# Reading a nanobody interface on a 2'-5' RNA ligase superfamily protein

The target is a 2'-5' RNA ligase superfamily protein from Nakamurella, possibly a single domain of it. The site is a surface of strands and neighbouring loops, where charged side chains lie among nonpolar ones. The binder is a nanobody, a single antibody domain whose framework carries three variable loops, CDR1 to CDR3.

Target sequence: MPRLVVVLPLDPLPLGAGWHLNDWPLHVTVAPTFVIDAELPTVVGAVEPVMRSVPAFTVTAGPDEGFGRSGAIPVSLLEPSPILAGLHRALLGAIIGIGGVFDDPEYTGNHYRPHITMTKAARVHPGDRLHLRQATLVDMEPVGAERLRHVVRSWTLV

Starting nanobody sequence: QVQLVESGGGLVQAGGSLRLSCAASESISSFDRMGWFRQAPGPEREFVATIFLDDGKTYYRNSVKGRFTISRDNAKNTVYLQMNNMKPEDTAVYYCAAKKSPGRFIESSIDYWGQGTQVTVSS

In silico complex, binder last:
């Protein structure tokens, strides 16, 4: 069963873009990893109306935080954004409505903490104003000996 | 060519205070934001504080929030960093930074850098 995620990259990505799991471009996760027993067109059909309802918008990076068990995952929290929260909830409803199962449902809905995970190569700093203008559906499933992620659908937010 | 000139660095005892200044060679109101980075031996330059020059909103690295204050004086084209309750881990070369246009305030996106001023906090 495919494992998928919906993210807003800070820099737009081409369709079919791919990277190793450790080399994520900077992004905001809006629908965390889910598993679904459905074909890609079914998933796109549920997600696309949500994406068409959301304009391009700006978020502001807030303080640094440590996520995970020991706080070992460095992130930049985002200041509250009603557009981002609304997008998250609409995606949750659409994905659940077609039988999607989230890996970590306890971090969704009222407990959603939007953030940008820092990488070895890149980060954002407090106060950075980030223009989000693309959403992508990303395949989390490993390919061959390398753990690849790749963009299977994208939407320009207008 | 825009020049940024830092001053006010030096030696201070732990718990003490120091004020850095960054004088710009043109009006700071023409920039999107200014701020401070610092570099200790080993690590790359790290973000310290920033101020948006349109509305004066400020942001800080977690480890300095509540101790450091960034401010500006538009008439003098100067940005300040007031550093209070200083700790040995604040020891670094402090760099003034300015960005002309909106975007991320990261080392690779900074348009203008100062020369750096040494700050040393003795225990």
């Amino acid at each position: 069963m495919p494992r998928l995620v919906v993210v807003l990259p800070l820099d737009p990505l081409p369709l079919g873009a791919g990277w190793h799991l450790n080399d994520w471009p900077l992004h905001v996760t809006v629908a965390p990893t889910f598993v679904i027993d459905a074909e890609l067109p079914t998933v796109v059909g549920a997600v696309e109306p949500v994406m068409r309802s959301v304009p391009a918008f700006t978020v502001t990076a807030g303080p640094d935080e440590g996520f995970g068990r020991s706080g070992a995952i460095p992130v930049s929290l985002l200041e509250p954004s009603p557009i981002l929260a609304g997008l998250h909830r609409a995606l949750l409803g659409a994905i659940i409505g077609i039988g999607g199962v989230f890996d970590d449902p306890e971090y969704t809905g009222n407990h959603y903490r939007p953030h940008i995970t820092m990488t070895k190569a890149a980060r954002v700093h407090p106060g950075d104003r980030l223009h989000l203008r693309q959403a992508t559906l990303v395949d989390m499933e490993p390919v061959g000996a390398e753990r690849l992620r790749h963009v299977v659908r994208s939407w320009t937010l207008v | 060519q825009v020049q940024l000139v830092e001053s006010g660095g030096g030696l201070v005892q732990a718990g003490g205070s120091l004020r850095l200044s960054c004088a710009a060679s043109e009006s700071i109101s023409s920039f999107d934001r200014m701020g401070w980075f610092r570099q200790a031996p080993g690590p790359e330059r790290e973000f310290v504080a920033t101020i948006f020059l349109d509305d004066g909103k400020t942001y800080y690295r977690n480890s300095v929030k509540g101790r450091f204050t960034i401010s500006r004086d538009n008439a003098k084209n100067t940005v300040y960093l007031q550093m209070n309750n200083m700790k040995p881990e604040d020891t670094a070369v402090y760099y003034c930074a300015a960005k002309k246009s909106p975007g991320r305030f990261i080392e690779s996106s900074i348009d203008y850098w100062g020369q750096g001023t040494q700050v040393t906090v003795s225990s």

Every structure and outcome here is a computed prediction, untested by experiment. Residues are numbered sequentially along each chain, not by an antibody convention. Each mutant is made from, and compared with, the best design so far, called the working design.

## Arg33 to Lys

With Arg33 swapped to Lys, the binder is predicted to hold the target far less tightly. In CDR1, Arg33 forms a salt bridge with the target's Asp128 and a hydrogen bond to the backbone of its Pro126. With lysine, no reliable binding pose emerges. The charge is preserved, so geometry probably matters: arginine's broad guanidinium group can serve several partners in a way that lysine's shorter, amine-tipped chain may not. Arg33 stays.

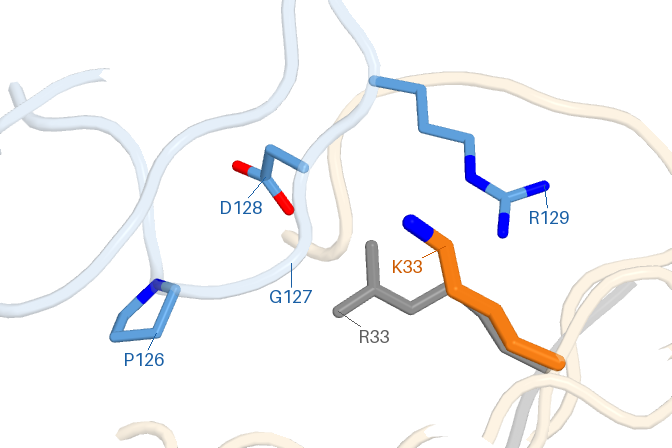
Arg33 to Lys beside target Pro126, Gly127, Asp128 and Arg129, with the old side chain gray, the new one orange and the target's residues blue. These views use one predicted model apiece and draw its polar contacts as dashes; the description keeps to bonds found in a majority of the models.

## Arg33 to His and Phe105 to Thr

Compared with the working design, the binder carrying His33 and Thr105 shows a large loss of predicted affinity. Both original residues engage target Asp128, Arg33 by its salt bridge and Phe105, in CDR3, by a hydrogen bond from its backbone. The mutant cannot be placed with confidence. Histidine, short and mostly neutral, seems a poor salt-bridge partner, but either swap could be responsible. Neither is kept.

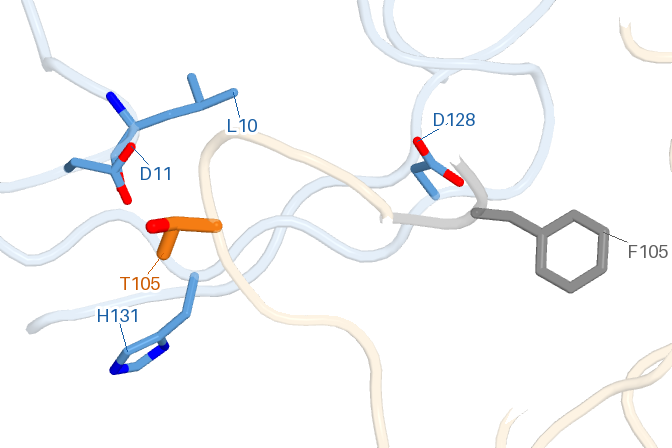
Phe105 to Thr, overlaid on the earlier pose, near target Leu10, Asp11, Asp128 and His131.

## Ser101 to Asn

Should Ser101 become Asn, recognition of the target is expected to continue essentially unaltered. Neither residue makes a lasting target contact from this CDR3 position, which probably explains why one small polar side chain serves as well as another. The working design retains serine.

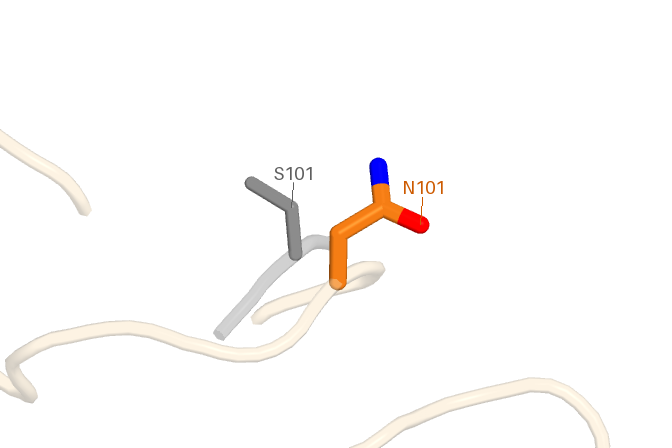
Ser101 to Asn, with no target residue near enough to be drawn.

## Phe52 to Tyr and Tyr59 to Leu

The mutant with Tyr52 and Leu59 is dropped, as it is predicted to bind far worse. Both positions lie in CDR2. Phe52 rests against target Gly127 and Arg129, while Tyr59 covers target Thr60, Glu79, Pro126 and Gly127 and hydrogen-bonds to Glu79. No convincing complex is found after the swaps. Leucine lacks tyrosine's ring and hydroxyl, and a new hydroxyl at 52 may be hard to accommodate, but the two effects cannot be separated.

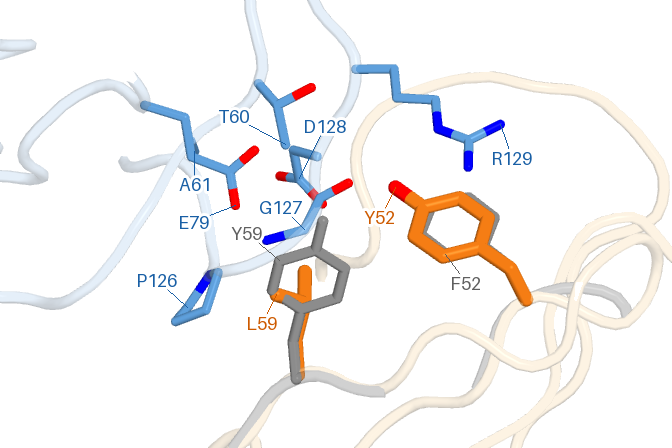
Phe52 to Tyr and Tyr59 to Leu, overlaid on the earlier pose, near target Thr60, Glu79, Pro126, Gly127 and Arg129.

## Tyr59 to Asp and Arg104 to Leu

Following the swaps to Asp59 and Leu104, predicted affinity falls sharply. Arg104, in CDR3, lies against target Val124, Asp128 and Leu130, and Tyr59 bonds to target Glu79. The mutant's placement is uncertain. Aspartate would bring a negative charge near Glu79, and leucine would remove a positive one near Asp128, so both changes are plausibly harmful. Both are discarded.

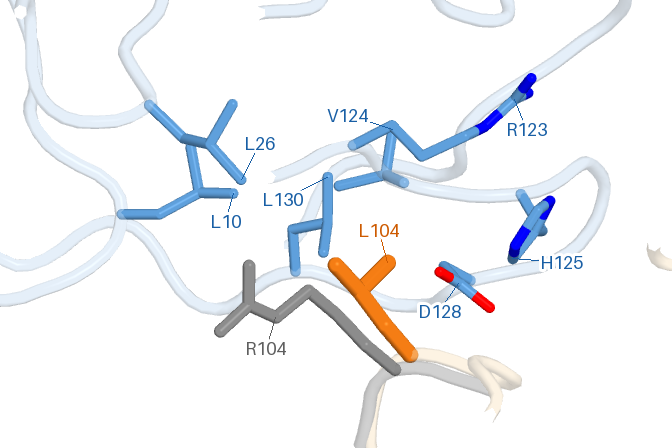
Arg104 to Leu, overlaid on the earlier pose, near target Arg123, Val124, Asp128 and Leu130.

## Asp32 to Tyr and Lys99 to Arg

With Tyr32 and Arg99, the binder is predicted to bind more tightly. Asp32 in CDR1 has no stable target contact, whereas tyrosine just grazes target Arg129. Position 99 in CDR3 has no steady partner before or after. Elsewhere, binder Arg104 gains a hydrogen bond to the backbone of target Arg123. The benefit may be indirect, through the way the loops settle, and neither swap can claim it alone. This mutant becomes the working design.

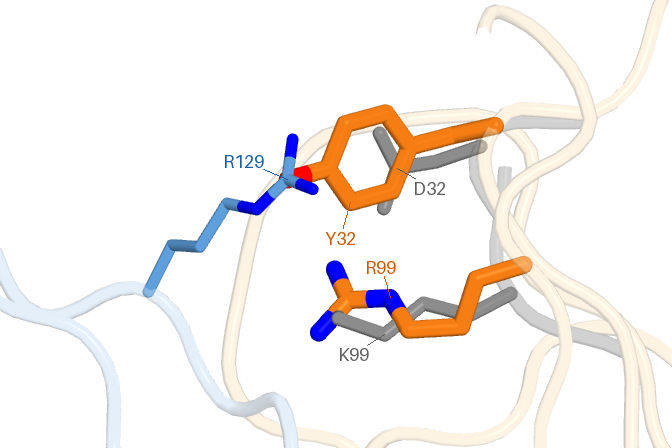
Asp32 to Tyr and Lys99 to Arg, shown with target Arg129.

## Phe52 to Gln

Relative to the new working design, the binder carrying Gln52 shows a large drop in computed affinity. The phenyl ring lies against target Gly127 and Arg129, and with glutamine the binder finds no dependable pose. Glycine's exposed backbone and arginine's hydrocarbon stem offer surfaces for nonpolar packing, which a flexible, polar amide probably covers poorly. Phe52 remains.

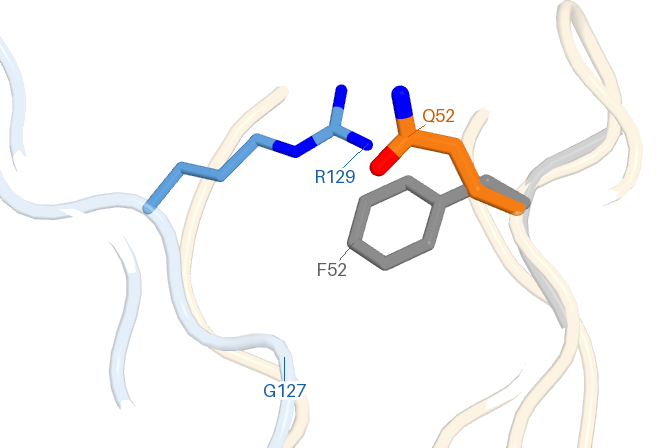
Phe52 to Gln, overlaid on the earlier pose, beside target Gly127 and Arg129.

## Arg104 to Tyr and Phe105 to Asn

Should Tyr104 and Asn105 be introduced together, recognition is expected to deteriorate severely. Arg104 bonds to the backbone of target Arg123 and leans on target Val124, Asp128 and Leu130, while the backbone of Phe105 bonds to Asp128. None of these contacts can be confirmed in the mutant, whose pose is unreliable. Changing adjacent residues may disturb this whole stretch of CDR3, and the pair is set aside.

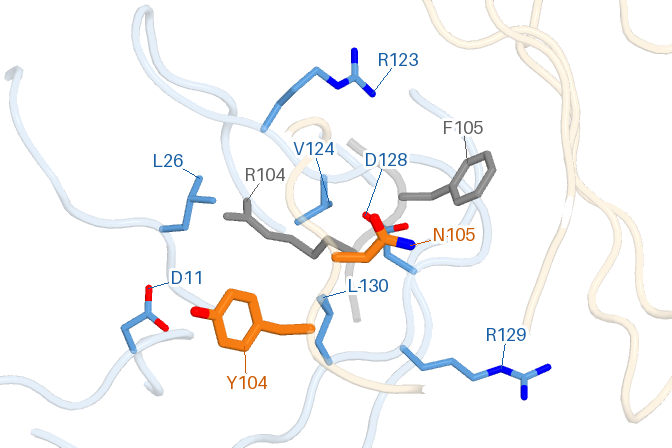
Arg104 to Tyr and Phe105 to Asn, overlaid on the earlier pose, near target Asp11, Arg123, Val124, Asp128 and Leu130.

## Tyr32 to Leu

The Leu32 mutant is a keeper, predicted to bind better than the working design. Like tyrosine, leucine only brushes target Arg129. Meanwhile binder Arg104 stops packing against target Leu130, and binder Ile106 against target His125. These contacts do not explain the gain, though an aromatic ring is evidently unnecessary at 32. Leu32 goes forward alongside Arg99.

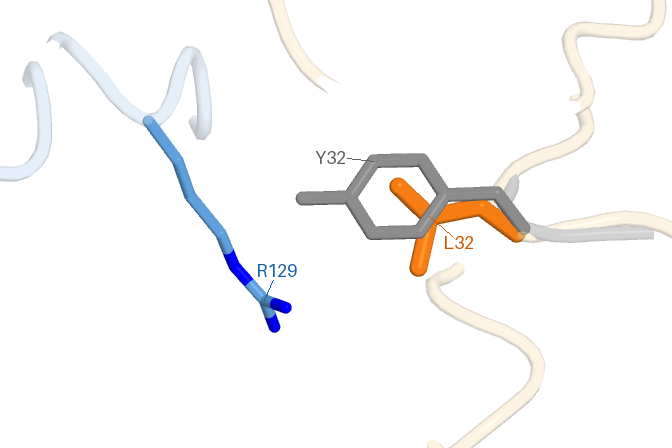
Tyr32 to Leu beside target Arg129.

## Phe52 to Gln and Arg104 to Ala

After the swaps to Gln52 and Ala104, modelled affinity decreases greatly. Arg104 now lies along target Leu26, Val124 and Asp128 and still bonds to the backbone of target Arg123, a span that alanine's methyl group could hardly cover. No trustworthy pose results. Because Gln52 is already very damaging alone, this mutant says little about alanine itself. The working design is unchanged.

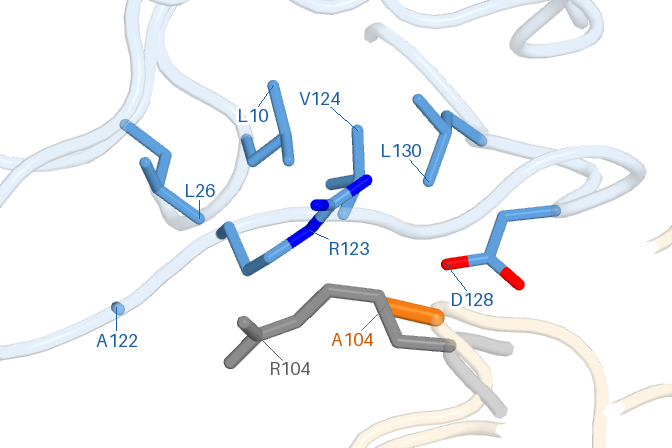
Arg104 to Ala among target Leu10, Leu26, Arg123, Val124 and Asp128.

## Asp55 to Tyr and Lys57 to His

With Tyr55 and His57 in CDR2, the binder is expected to bind much more weakly. Asp55 forms a salt bridge with target Arg129, whereas Lys57 has no persistent partner on the target. The mutant cannot be positioned reliably. Losing the charge pair is the simplest explanation, although a contribution from His57 cannot be excluded. Neither swap is carried forward.

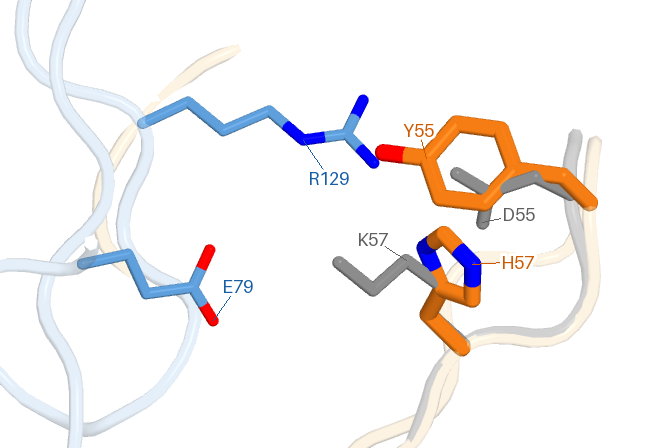
Asp55 to Tyr and Lys57 to His, overlaid on the earlier pose, near target Glu79 and Arg129.

## Arg104 to Tyr

In comparison to the working design, the binder carrying Tyr104 alone shows a steep loss of predicted affinity. Arginine's contacts with target Leu26, Arg123, Val124 and Asp128 give way to an uncertain pose. Binder Phe105 is intact this time, so tyrosine is enough to do the damage. A rigid, neutral ring probably cannot follow the path of a long, flexible, charged chain. Arg104 is retained.

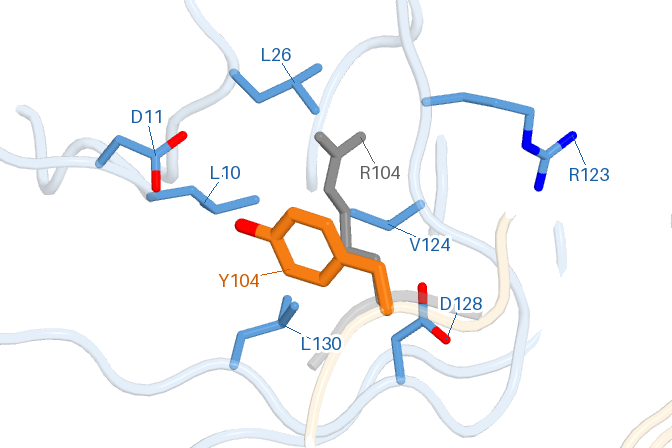
Arg104 to Tyr among target Asp11, Leu26, Arg123, Val124 and Asp128.

## Phe52 to Tyr and Gly103 to Leu

Should Tyr52 be combined with Leu103, recognition is predicted to worsen greatly. Phe52 sits against target Gly127 and Arg129, and Gly103 in CDR3 skims target Asp128 and Arg129. The mutant yields no credible complex. Both swaps add bulk beside the same strand, and replacing glycine also limits how a loop can bend, so crowding or strain may be at fault. The cause stays unresolved, and both are rejected.

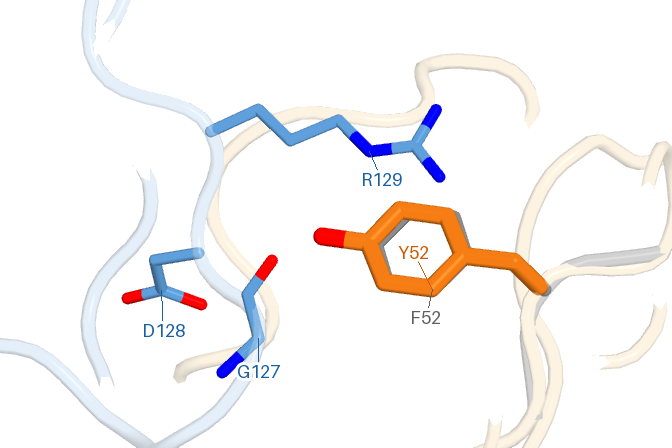
Phe52 to Tyr, overlaid on the earlier pose, beside target Gly127, Asp128 and Arg129.

## Phe52 to Gln and Tyr59 to Leu

The mutant with Gln52 and Leu59 is one to drop, with far weaker computed binding. The original rings both contact target Gly127, with Phe52 extending to target Arg129 and Tyr59 to target Thr60, Pro126 and Glu79. Without them, the binder's position is in doubt. Gln52 could account for the result by itself, so the separate cost of Leu59 remains unknown.

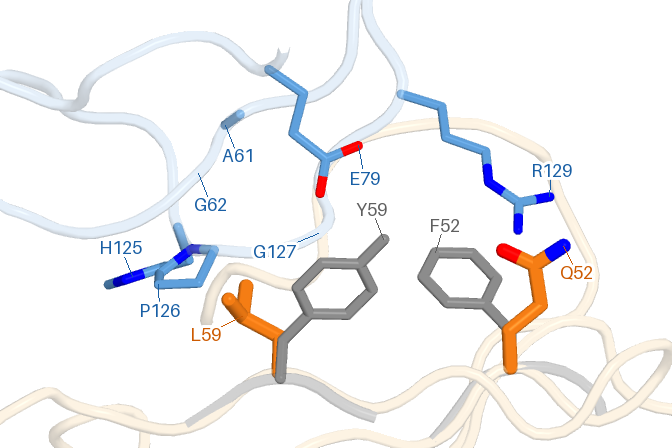
Phe52 to Gln and Tyr59 to Leu, overlaid on the earlier pose, near target Glu79, Pro126, Gly127 and Arg129.

## Phe105 to Gln

Following the swap of Phe105 to Gln, predicted affinity decreases steeply. Phe105 bonds to target Asp128 through its backbone, which glutamine also possesses, yet the mutant has no well-defined pose. That contact alone therefore does not explain the loss. One possibility is that the ring holds CDR3 in a shape that presents its backbone to the target. Phenylalanine stays.

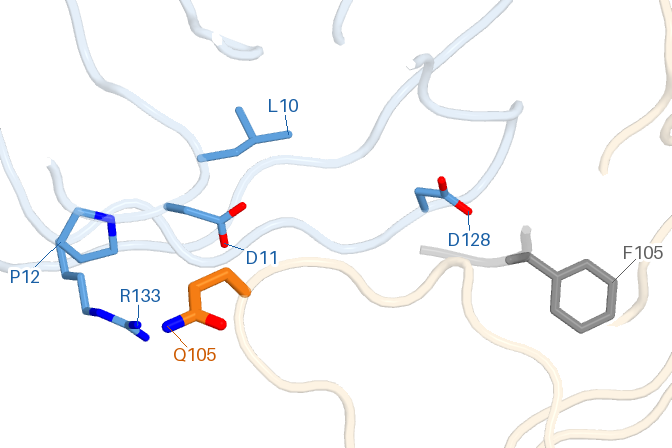
Phe105 to Gln, overlaid on the earlier pose, near target Leu10, Asp11, Pro12, Asp128 and Arg133.

## Arg104 to Lys

With Lys in place of Arg104, the binder is predicted to grip the target far less firmly. Lysine still rests on target Val124, but loses the packing against target Leu26 and Asp128 and the hydrogen bond to the backbone of target Arg123. As at binder position 33, positive charge is insufficient, suggesting that arginine's reach and flat, hydrogen-bonding head matter. The swap is not kept.

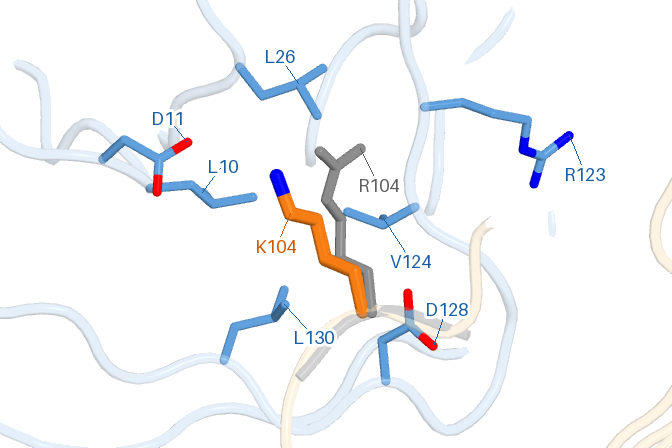
Arg104 to Lys among target Leu26, Arg123, Val124 and Asp128.

## Tyr59 to His and Ile106 to Arg

Against the working design, the binder carrying His59 and Arg106 shows a large loss of modelled affinity. Tyr59 covers target Thr60, Pro126 and Gly127 and bonds to target Glu79, while Ile106 in CDR3 lightly contacts target Arg123 and His125. The mutant's contacts cannot be read with confidence. Histidine may fall short of Glu79, or the new arginine may be repelled by Arg123. Both swaps are left behind.

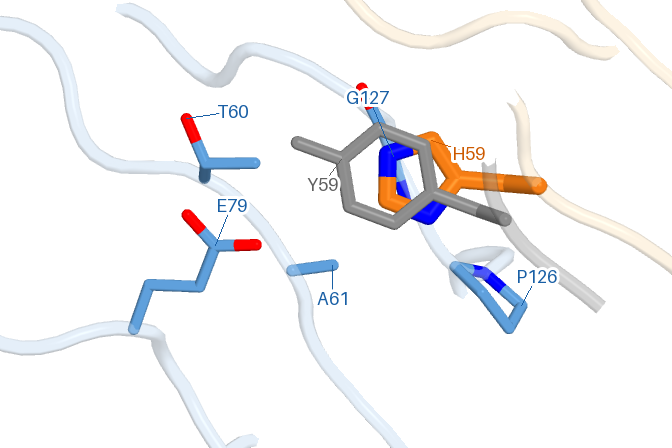
Tyr59 to His near target Thr60, Ala61, Glu79, Pro126 and Gly127.

## Phe52 to Leu and Ile106 to Asn

Should Leu52 and Asn106 be introduced, recognition of the target is expected to improve. Leucine meets target Gly127 and Arg129 more lightly than phenylalanine does, and asparagine, like isoleucine, only grazes target Arg123 and His125.

Other binder residues shift too. Arg33 gains a hydrogen bond to the backbone of target Gly127, and Tyr59 regains packing against target Glu79. Arg104 settles against target Leu10 while giving up its bond to the backbone of target Arg123. A smaller side chain at 52 that remains nonpolar may let its neighbours seat better, although Asn106 could equally contribute. Both swaps enter the working design.

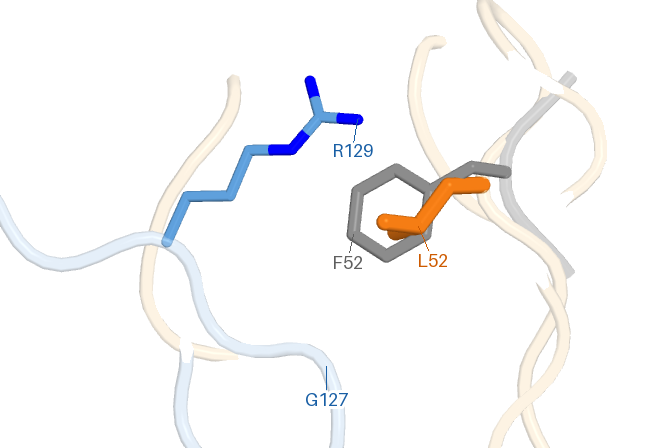
Phe52 to Leu beside target Gly127 and Arg129.

## The resulting design

The best design overall carries Asp32 to Leu, Phe52 to Leu, Lys99 to Arg and Ile106 to Asn. It is predicted to bind far better than the starting nanobody, and its interface is modelled with confidence.

Final sequence: QVQLVESGGGLVQAGGSLRLSCAASESISSFLRMGWFRQAPGPEREFVATILLDDGKTYYRNSVKGRFTISRDNAKNTVYLQMNNMKPEDTAVYYCAARKSPGRFNESSIDYWGQGTQVTVSS

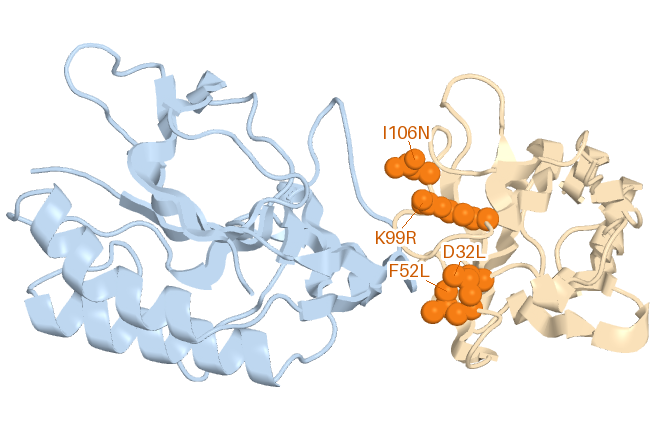
The whole final complex, with the target pale blue, the binder pale orange and the side chains that differ from the start as orange spheres.

## What this target wants from a binder

The predictions favor a binder that grips the target from His125 to Arg129, engaging backbone as well as side chains. Binder Arg33 is central, pairing with target Asp128 and bonding to the backbone of target Pro126 and Gly127. Binder Arg104 ends up against target Leu10, in a salt bridge with target Asp11. Arginine is favored at both positions, and even lysine is a poor substitute. Phenylalanine is favored at binder position 105, whose backbone bonds to target Asp128.

In CDR2, acidic side chains suit positions 54 and 55, both of which finally form salt bridges with target Arg129. Tyrosine suits 59, offering broad packing and a hydrogen bond to target Glu79. This evidence is less direct, since 54 is never varied and 55 and 59 change only alongside other swaps. The framework also takes part, through the unvaried Phe47 against target His125 and Pro126, and Asn62 bonded to the backbone of target Asp64.

The predicted gains come from positions around these anchors: leucine at 32, arginine at 99 as part of a pair, and leucine at 52 together with asparagine at 106. The predictions favor keeping 52 nonpolar and avoiding glutamine at 52 or 105, any replacement of Arg33 or Arg104 and, more tentatively, loss of the acid at 55 or the tyrosine at 59.